# Designing a minibinder against an OmpR/PhoB-type domain

The target is an OmpR/PhoB-type domain-containing protein from Chloroflexota.

Target sequence: MAHLSINVLGGLSVSKRDEIISSFESDKVRALLAYLVVEVGRTHRRGTLAGLLWPDCSEQTAHHNLSQVLFNLRKVLGDHSANPPYLQITRDAIQFNRGSDYSLDLEQFNTNYSAFEKSQVQ

Starting binder sequence: MVTKTEEITEKDGVITIRKYIEYKPNGSKEKFILLSLTLEYKPNMDNSDKVIFNARLRFFERKMKIFEKLQ

The two are predicted to dock like this:
Amino acid sequence: MAHLSINVLGGLSVSKRDEIISSFESDKVRALLAYLVVEVGRTHRRGTLAGLLWPDCSEQTAHHNLSQVLFNLRKVLGDHSANPPYLQITRDAIQFNRGSDYSLDLEQFNTNYSAFEKSQVQ
Amino acid sequence: MVTKTEEITEKDGVITIRKYIEYKPNGSKEKFILLSLTLEYKPNMDNSDKVIFNARLRFFERKMKIFEKLQ
Repeated sequence: MAHLSINVLGGLSVSKRDEIISSFESDKVRALLAYLVVEVGRTHRRGTLAGLLWPDCSEQTAHHNLSQVLFNLRKVLGDHSANPPYLQITRDAIQFNRGSDYSLDLEQFNTNYSAFEKSQVQ
Repeated sequence: MVTKTEEITEKDGVITIRKYIEYKPNGSKEKFILLSLTLEYKPNMDNSDKVIFNARLRFFERKMKIFEKLQ
């Protein structure tokens, strides 16, 4: 079974080893997670994320806040002990790791897509 | 035929928007749900809520474009 289960189509919900993560440290932590998994496999520039989440703050303040939110997100996910990690983090960029042990309801549309594609060919 | 449909309901000031991408093969009574999404719109949504709402909506619209190109 997947260690991290993420559902976003019916509303944001997250569970780890079948235990629901019912509280995040802030709404910003929730928003960052949602944004990263909606665009799973895409690399997001830190400046873009910082500006998105804190549009009314200075660039310095927004980057500081992003670092704090990212730290808290990693803590909530247990990212430090995950192998491979759930988040791929570089100096400039962050992305959700498609190679990590997770399931995501957004990716299940592939089954319906395959059925649709077959009906178009036949 | 691929179509985009939605259902909008309101309860206690919260607007719930259920969006669907549906496929109905020619000559069939059956419809297939290729993708469904539930969005909630609340009065005074903060920035975090707006980020989540818009990201999920953008995902849905991107998938609709993919299905349109396949028709």

All structures here are predicted, and each binding outcome is computed from the modelled interface rather than measured.

## The third strand and the core of the helix

What happens with T38->N in the binder's third strand, plus S48->R and D49->E in its helix?

Result: This mutant is predicted to bind worse than the starting design, which remains the running best. Originally, T38 pairs its backbone with target L9 and lies against G10, while binder S48 meets target D27 and binder D49 grazes target R30. The mutant cannot be placed reliably, so the cause is unclear.

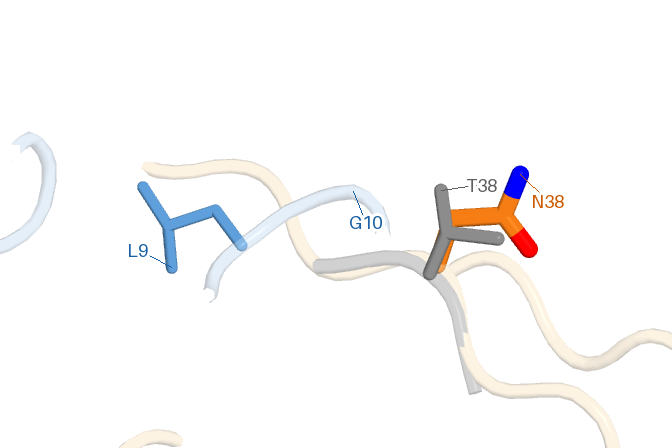
T38->N is shown with the mutant laid onto the earlier pose, the old side chain in gray, the new one in orange and target L9 and G10 in blue. Dashes in these pictures mark polar contacts in a single prediction; a bond that most other predictions lack is treated as absent in the text.

How does F59->R, midway along the binder's helix, fare alone?

Result: Predicted affinity decreases. F59 rests against target V38 and L106, and with arginine there the model finds no dependable binding position. A charged side chain probably suits this hydrophobic patch poorly, and F59 stays.

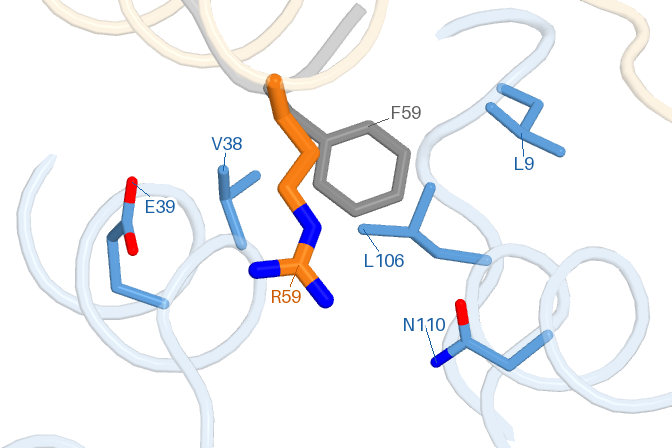
F59->R is shown near target V38, E39 and L106.

What about Y23->M in the second strand, L34->S in the third and F59->I in the helix?

Result: The combination is a predicted loss and is dropped. Binder Y23 and L34 both touch target F116, and Y23 also hydrogen-bonds to target S119 and Q120. The edits trim hydrophobic surface there and beside target V38 and L106, which may explain why the mutant's placement is uncertain.

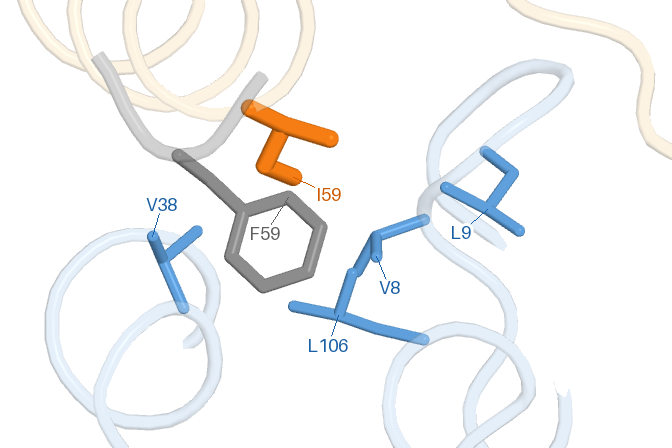
F59->I is shown with target V8, L9, V38 and L106.

What comes of pairing L34->N with the helix edit R56->Y?

Result: The mutant is less likely to bind, by the model, and is set aside. Binder R56 hydrogen-bonds to the backbone of target V8 and L9, a role tyrosine may be unable to fill. Asparagine also offers less nonpolar surface than leucine to target F116. Without a trustworthy pose, either edit could be responsible.

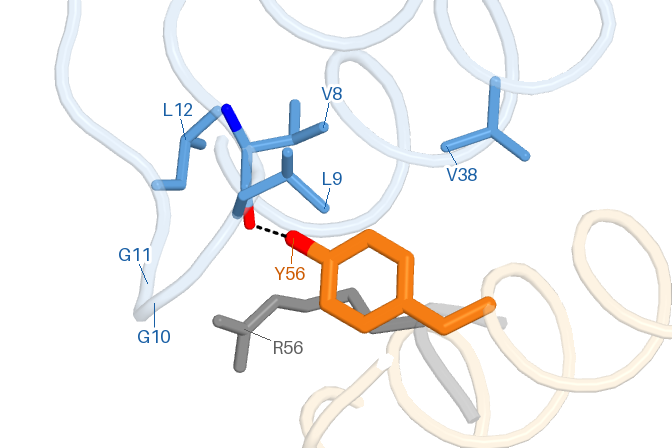
R56->Y is shown beside the target loop from V8 to L12.

How do E22->L in the second strand and F59->Y and K63->Q in the helix compare with the running best?

Result: Predicted binding is about the same, so the starting design stays. Binder position 22 has no steady target contact in either form. Y59 still touches target L106 and adds a hydrogen bond to its backbone, but loses target V38. Binder K63 lies against target F109, whereas Q63 only brushes target N110, and binder Y23 loses its bond to target S119. Keeping an aromatic ring at 59 appears tolerable.

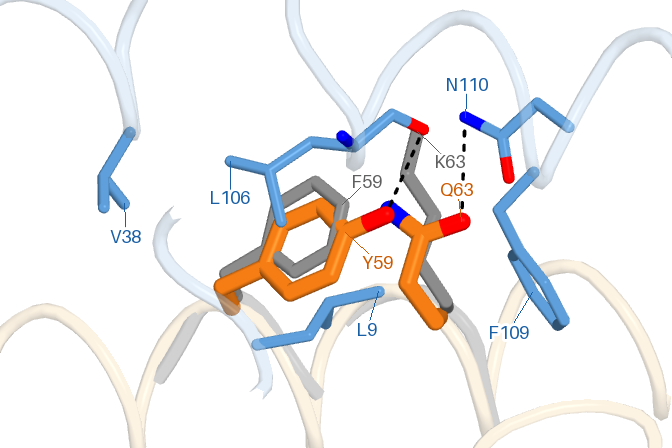
F59->Y and K63->Q are shown with target V38, L106, F109 and N110.

What follows from L34->Y, D49->E and, at the binder's C terminus, Q71->R?

Result: Predicted affinity decreases, and none of the edits is kept. Binder Q71 has no steady partner and D49 makes only glancing contact, while L34 touches target F116 and bonds through its backbone to target N112. That makes the bulkier tyrosine a suspect, though the modelled complex is too uncertain to confirm it.

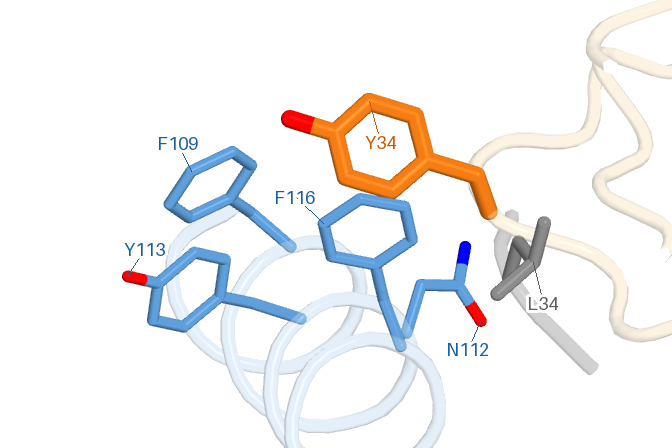
L34->Y is shown among target F109, N112, Y113 and F116.

And if L34->M is combined with F59->T?

Result: This mutant is predicted to bind worse and is discarded. Methionine remains hydrophobic, but small, polar threonine probably cannot span target V38 and L106 as phenylalanine does. No reliable pose emerges, and an effect of methionine near target F116 cannot be excluded.

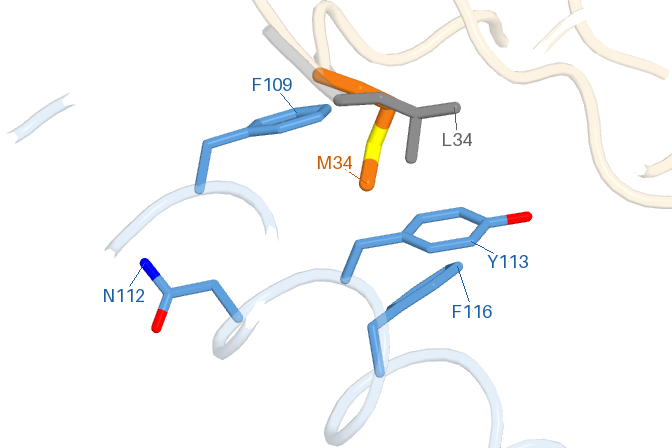
L34->M is shown near target N112 and F116.

What does the single helix edit A55->L do?

Result: It brings a predicted loss, so alanine stays. Binder A55 sits against target Y35 and V38, and the leucine mutant has no convincing placement. The likely reason is space: where helices approach closely, a methyl group fits but a larger side chain can hold them apart.

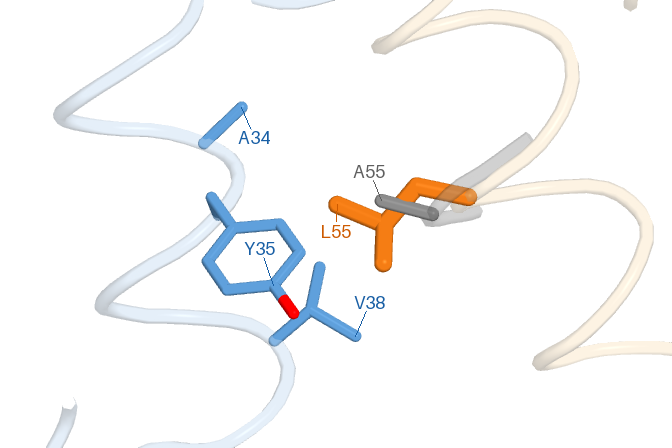
A55->L is shown facing target A34, Y35 and V38.

## The ends of the helix and its salt bridges

What is the effect of D46->S and N47->H, where a binder loop enters the helix?

Result: The mutant is predicted to bind better and becomes the running best. D46 holds a negative charge near target D27, whereas neutral S46 just grazes it. N47 hydrogen-bonds to the backbone of target L52 and L53; H47 keeps the L52 bond and rests against target L53 and P55. Binder Y23 loses its bond to target S119, and binder V51 its contact with target L53. Relief of charge repulsion is a plausible cause, but the histidine ring may also contribute.

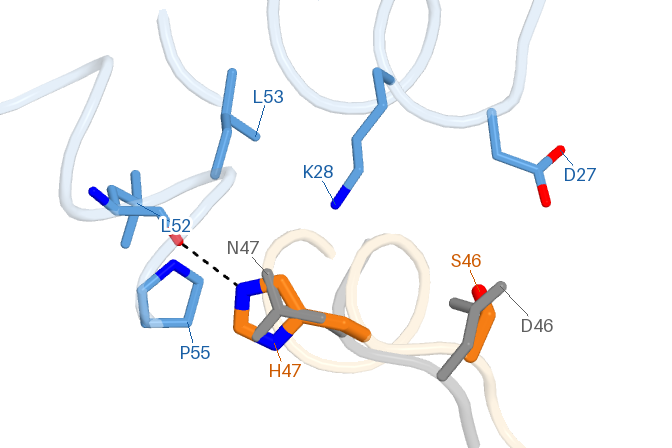
D46->S and N47->H are shown with target D27, L52, L53 and P55.

On this background, how do the helix edits H47->D, R58->K and K63->Q fare?

Result: The predicted loss is large, and the edits are dropped. Aspartate removes the ring lying against target L53 and P55 and returns a negative charge to this end of the helix. The other edits alter binder R58, which pairs with target E39, and binder K63, which touches target F109. K63->Q appeared in an earlier neutral mutant, which points tentatively to the other two, but there is no dependable pose to check.

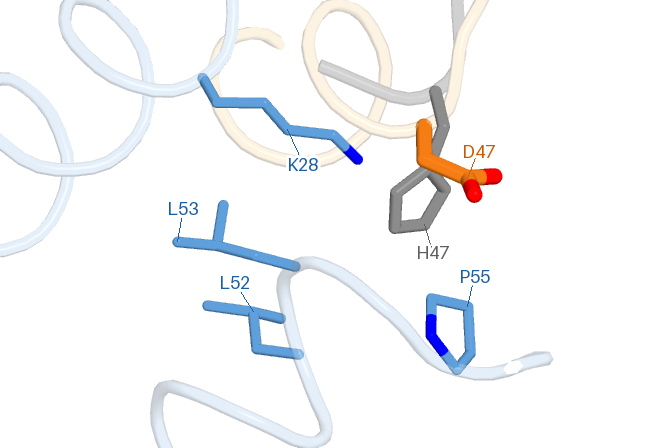
H47->D is shown near target K28, L52, L53 and P55.

What about D49->S and R58->Q in the helix, with L70->M in the tail beyond it?

Result: Predicted affinity decreases sharply, leaving the running best unchanged. In that design, binder D49 and R58 form salt bridges with target R30 and E39, respectively, and binder L70 lies against target Y113 and F116. Neutral side chains cannot preserve those charge pairs, which may explain the loss, although the mutant's own contacts are unresolved.

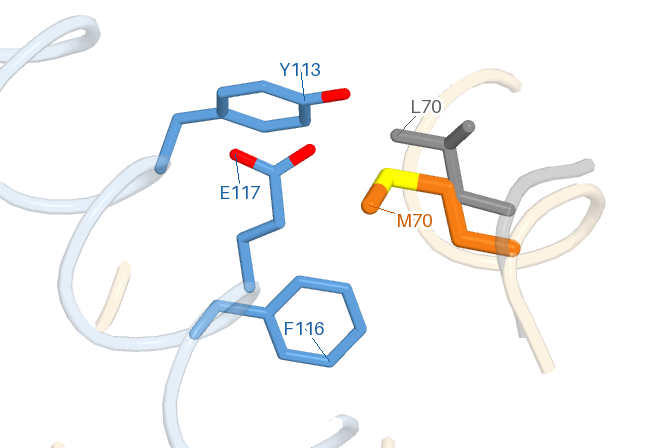
L70->M is shown beside target Y113, F116 and E117.

## The strands and the helix face

What changes with Y23->V alone, in the binder's second strand?

Result: Predicted affinity is essentially unchanged, and Y23 is retained. Valine still touches target F116 but gives up the hydrogen bond to target Q120. Binder V2, L34 and F67 lose contact with target F116, while binder F32 gains target F116 and S119, and binder L34 settles against target N112. This rearrangement may compensate for the missing ring.

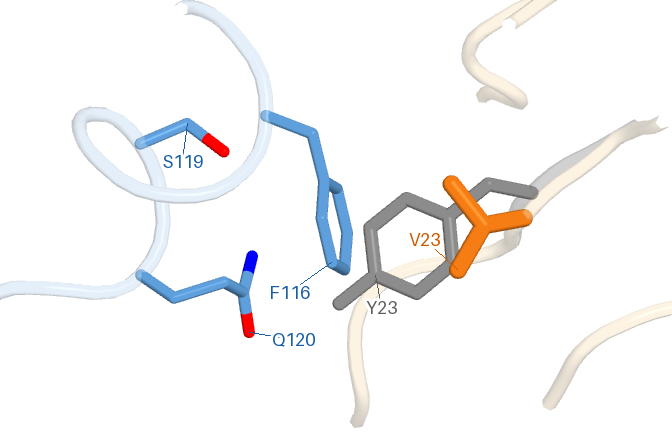
Y23->V is shown with target F116, S119 and Q120.

How does the binder respond to R58->L and R62->W in its helix?

Result: It is far less likely to bind, by the model, so both arginines stay. Each forms a salt bridge with target E39, and the mutant cannot be positioned with confidence. Two hydrophobic replacements probably leave that carboxylate without a suitable partner.

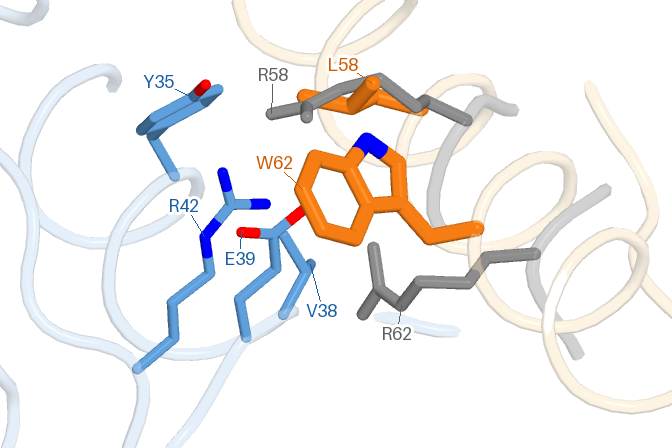
R58->L and R62->W are shown near target Y35, V38, E39 and R42.

What do the loop edits N26->K and K31->E do alongside S48->G, near the start of the helix?

Result: They give a predicted gain, and all three enter the running best. Binder positions 26 and 31 have no steady target contact before or after. Where S48 leans on target D27, G48 hydrogen-bonds to it through the backbone. Binder S46 also bonds to target D27, and binder H47 reaches target K28. Farther away, binder L34 gains close contact with target N112 and binder T38 loses target G10. Glycine may let the helix tip approach more closely, though the loop edits could share the credit.

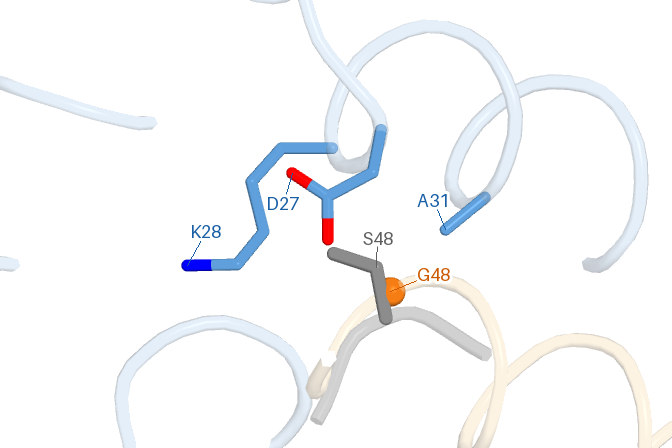
S48->G is shown with target D27, K28 and A31.

Does Y23->N, in the second strand, make a difference?

Result: The mutant is predicted to bind worse and is not kept. N23 still touches target F116 but lacks the bond to target Q120. Valine lost that bond without a predicted penalty on the previous running best, so the likelier problem is a small polar amide against an aromatic surface.

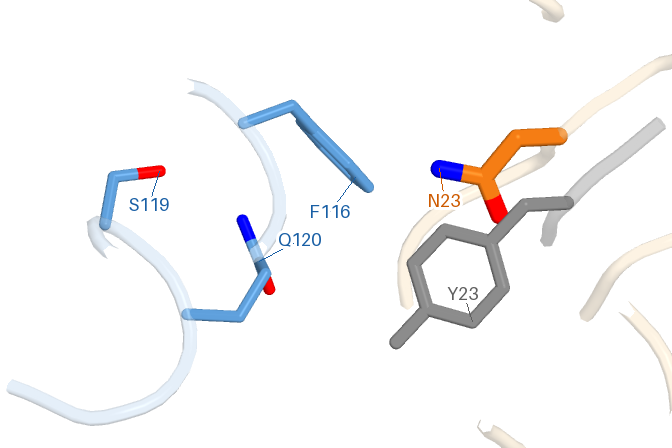
Y23->N is shown beside target F116, S119 and Q120.

What happens when Y23->W accompanies the helix edits I52->L and R62->N?

Result: A large predicted loss follows, and the running best stands. Binder I52 fits against target R30, A31 and A34, where leucine's different branching may matter. Binder R62 pairs with target E39 and bonds to the backbone of target V38, roles that short, neutral asparagine is unlikely to fill. Tryptophan adds bulk beside target F116. With no credible pose, these effects cannot be separated.

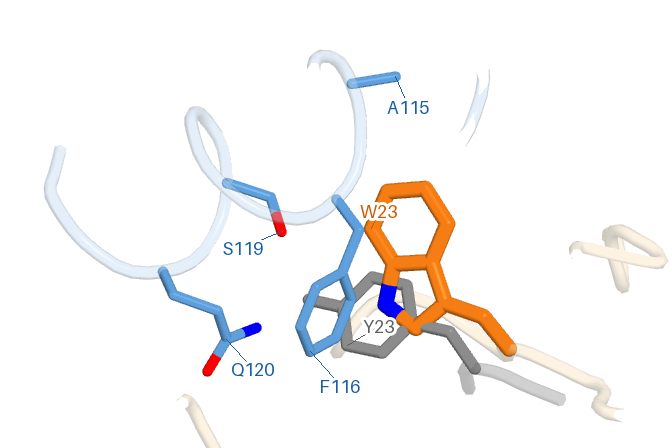
Y23->W is shown with target A115, F116, S119 and Q120.

How does L37->M, in the third strand, fare alone?

Result: Predicted affinity increases, and this mutant becomes the running best. Both side chains rest against target L9, while binder L35 loses its contact with that residue. Flexible methionine may fit more comfortably, but the contacts do not explain the gain.

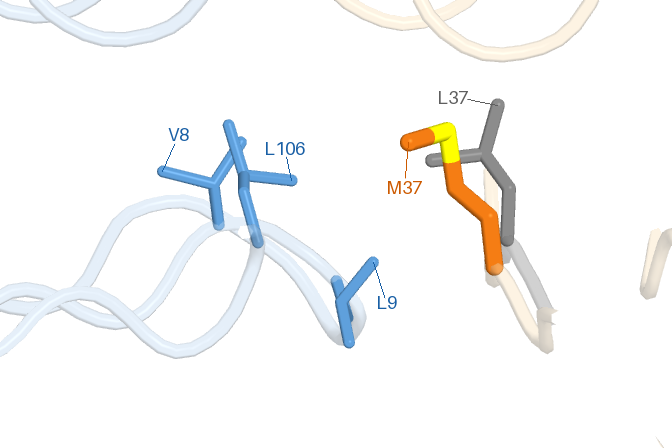
L37->M is shown near target V8, L9 and L106.

## The whole interface

The best design overall carries N26->K, K31->E, L37->M, D46->S, N47->H and S48->G, and is predicted to bind far better than the starting design.

Final binder sequence: MVTKTEEITEKDGVITIRKYIEYKPKGSKEEFILLSMTLEYKPNMSHGDKVIFNARLRFFERKMKIFEKLQ

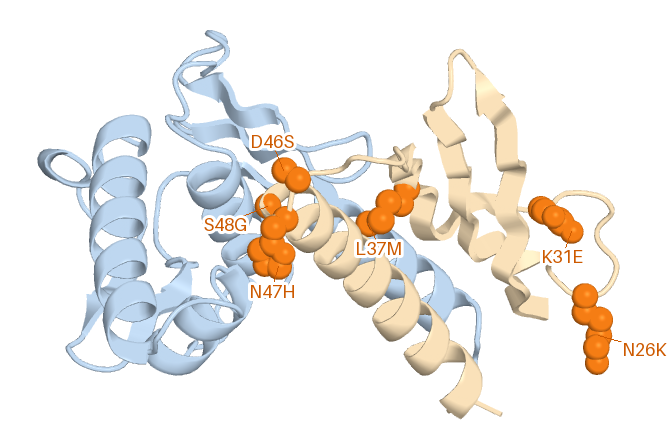
The final complex is shown with the target in pale blue, the binder in pale orange and the side chains that differ from the start as orange spheres.

What does this target want from a binder?

The predictions favor a closely fitted hydrophobic core: binder I52 against target A31 and A34, a small residue at binder 55 against target V38, and an aromatic ring at binder 59 near target L106. The target loop around L9 is held by the binder's T38 backbone, hydrogen bonds from R56 and methionine at 37. The target's aromatic patch of F109, Y113 and F116 is covered by largely nonpolar binder residues, including Y23, L34, I66 and F67.

Around this core, the predictions favor neutral S46, H47 and G48 on the binder near target D27 and K28, an acidic residue at binder 49 for target R30, and arginine at binder 62 for target E39, though these choices were tested only in combinations.

Single edits argue against leucine at binder 55, arginine at 59 and asparagine at 23. Combined edits suggest, less firmly, avoiding negative charge at binder 46 or 47, replacement of L34 or R56, and removal of the charged partners of target R30 and E39.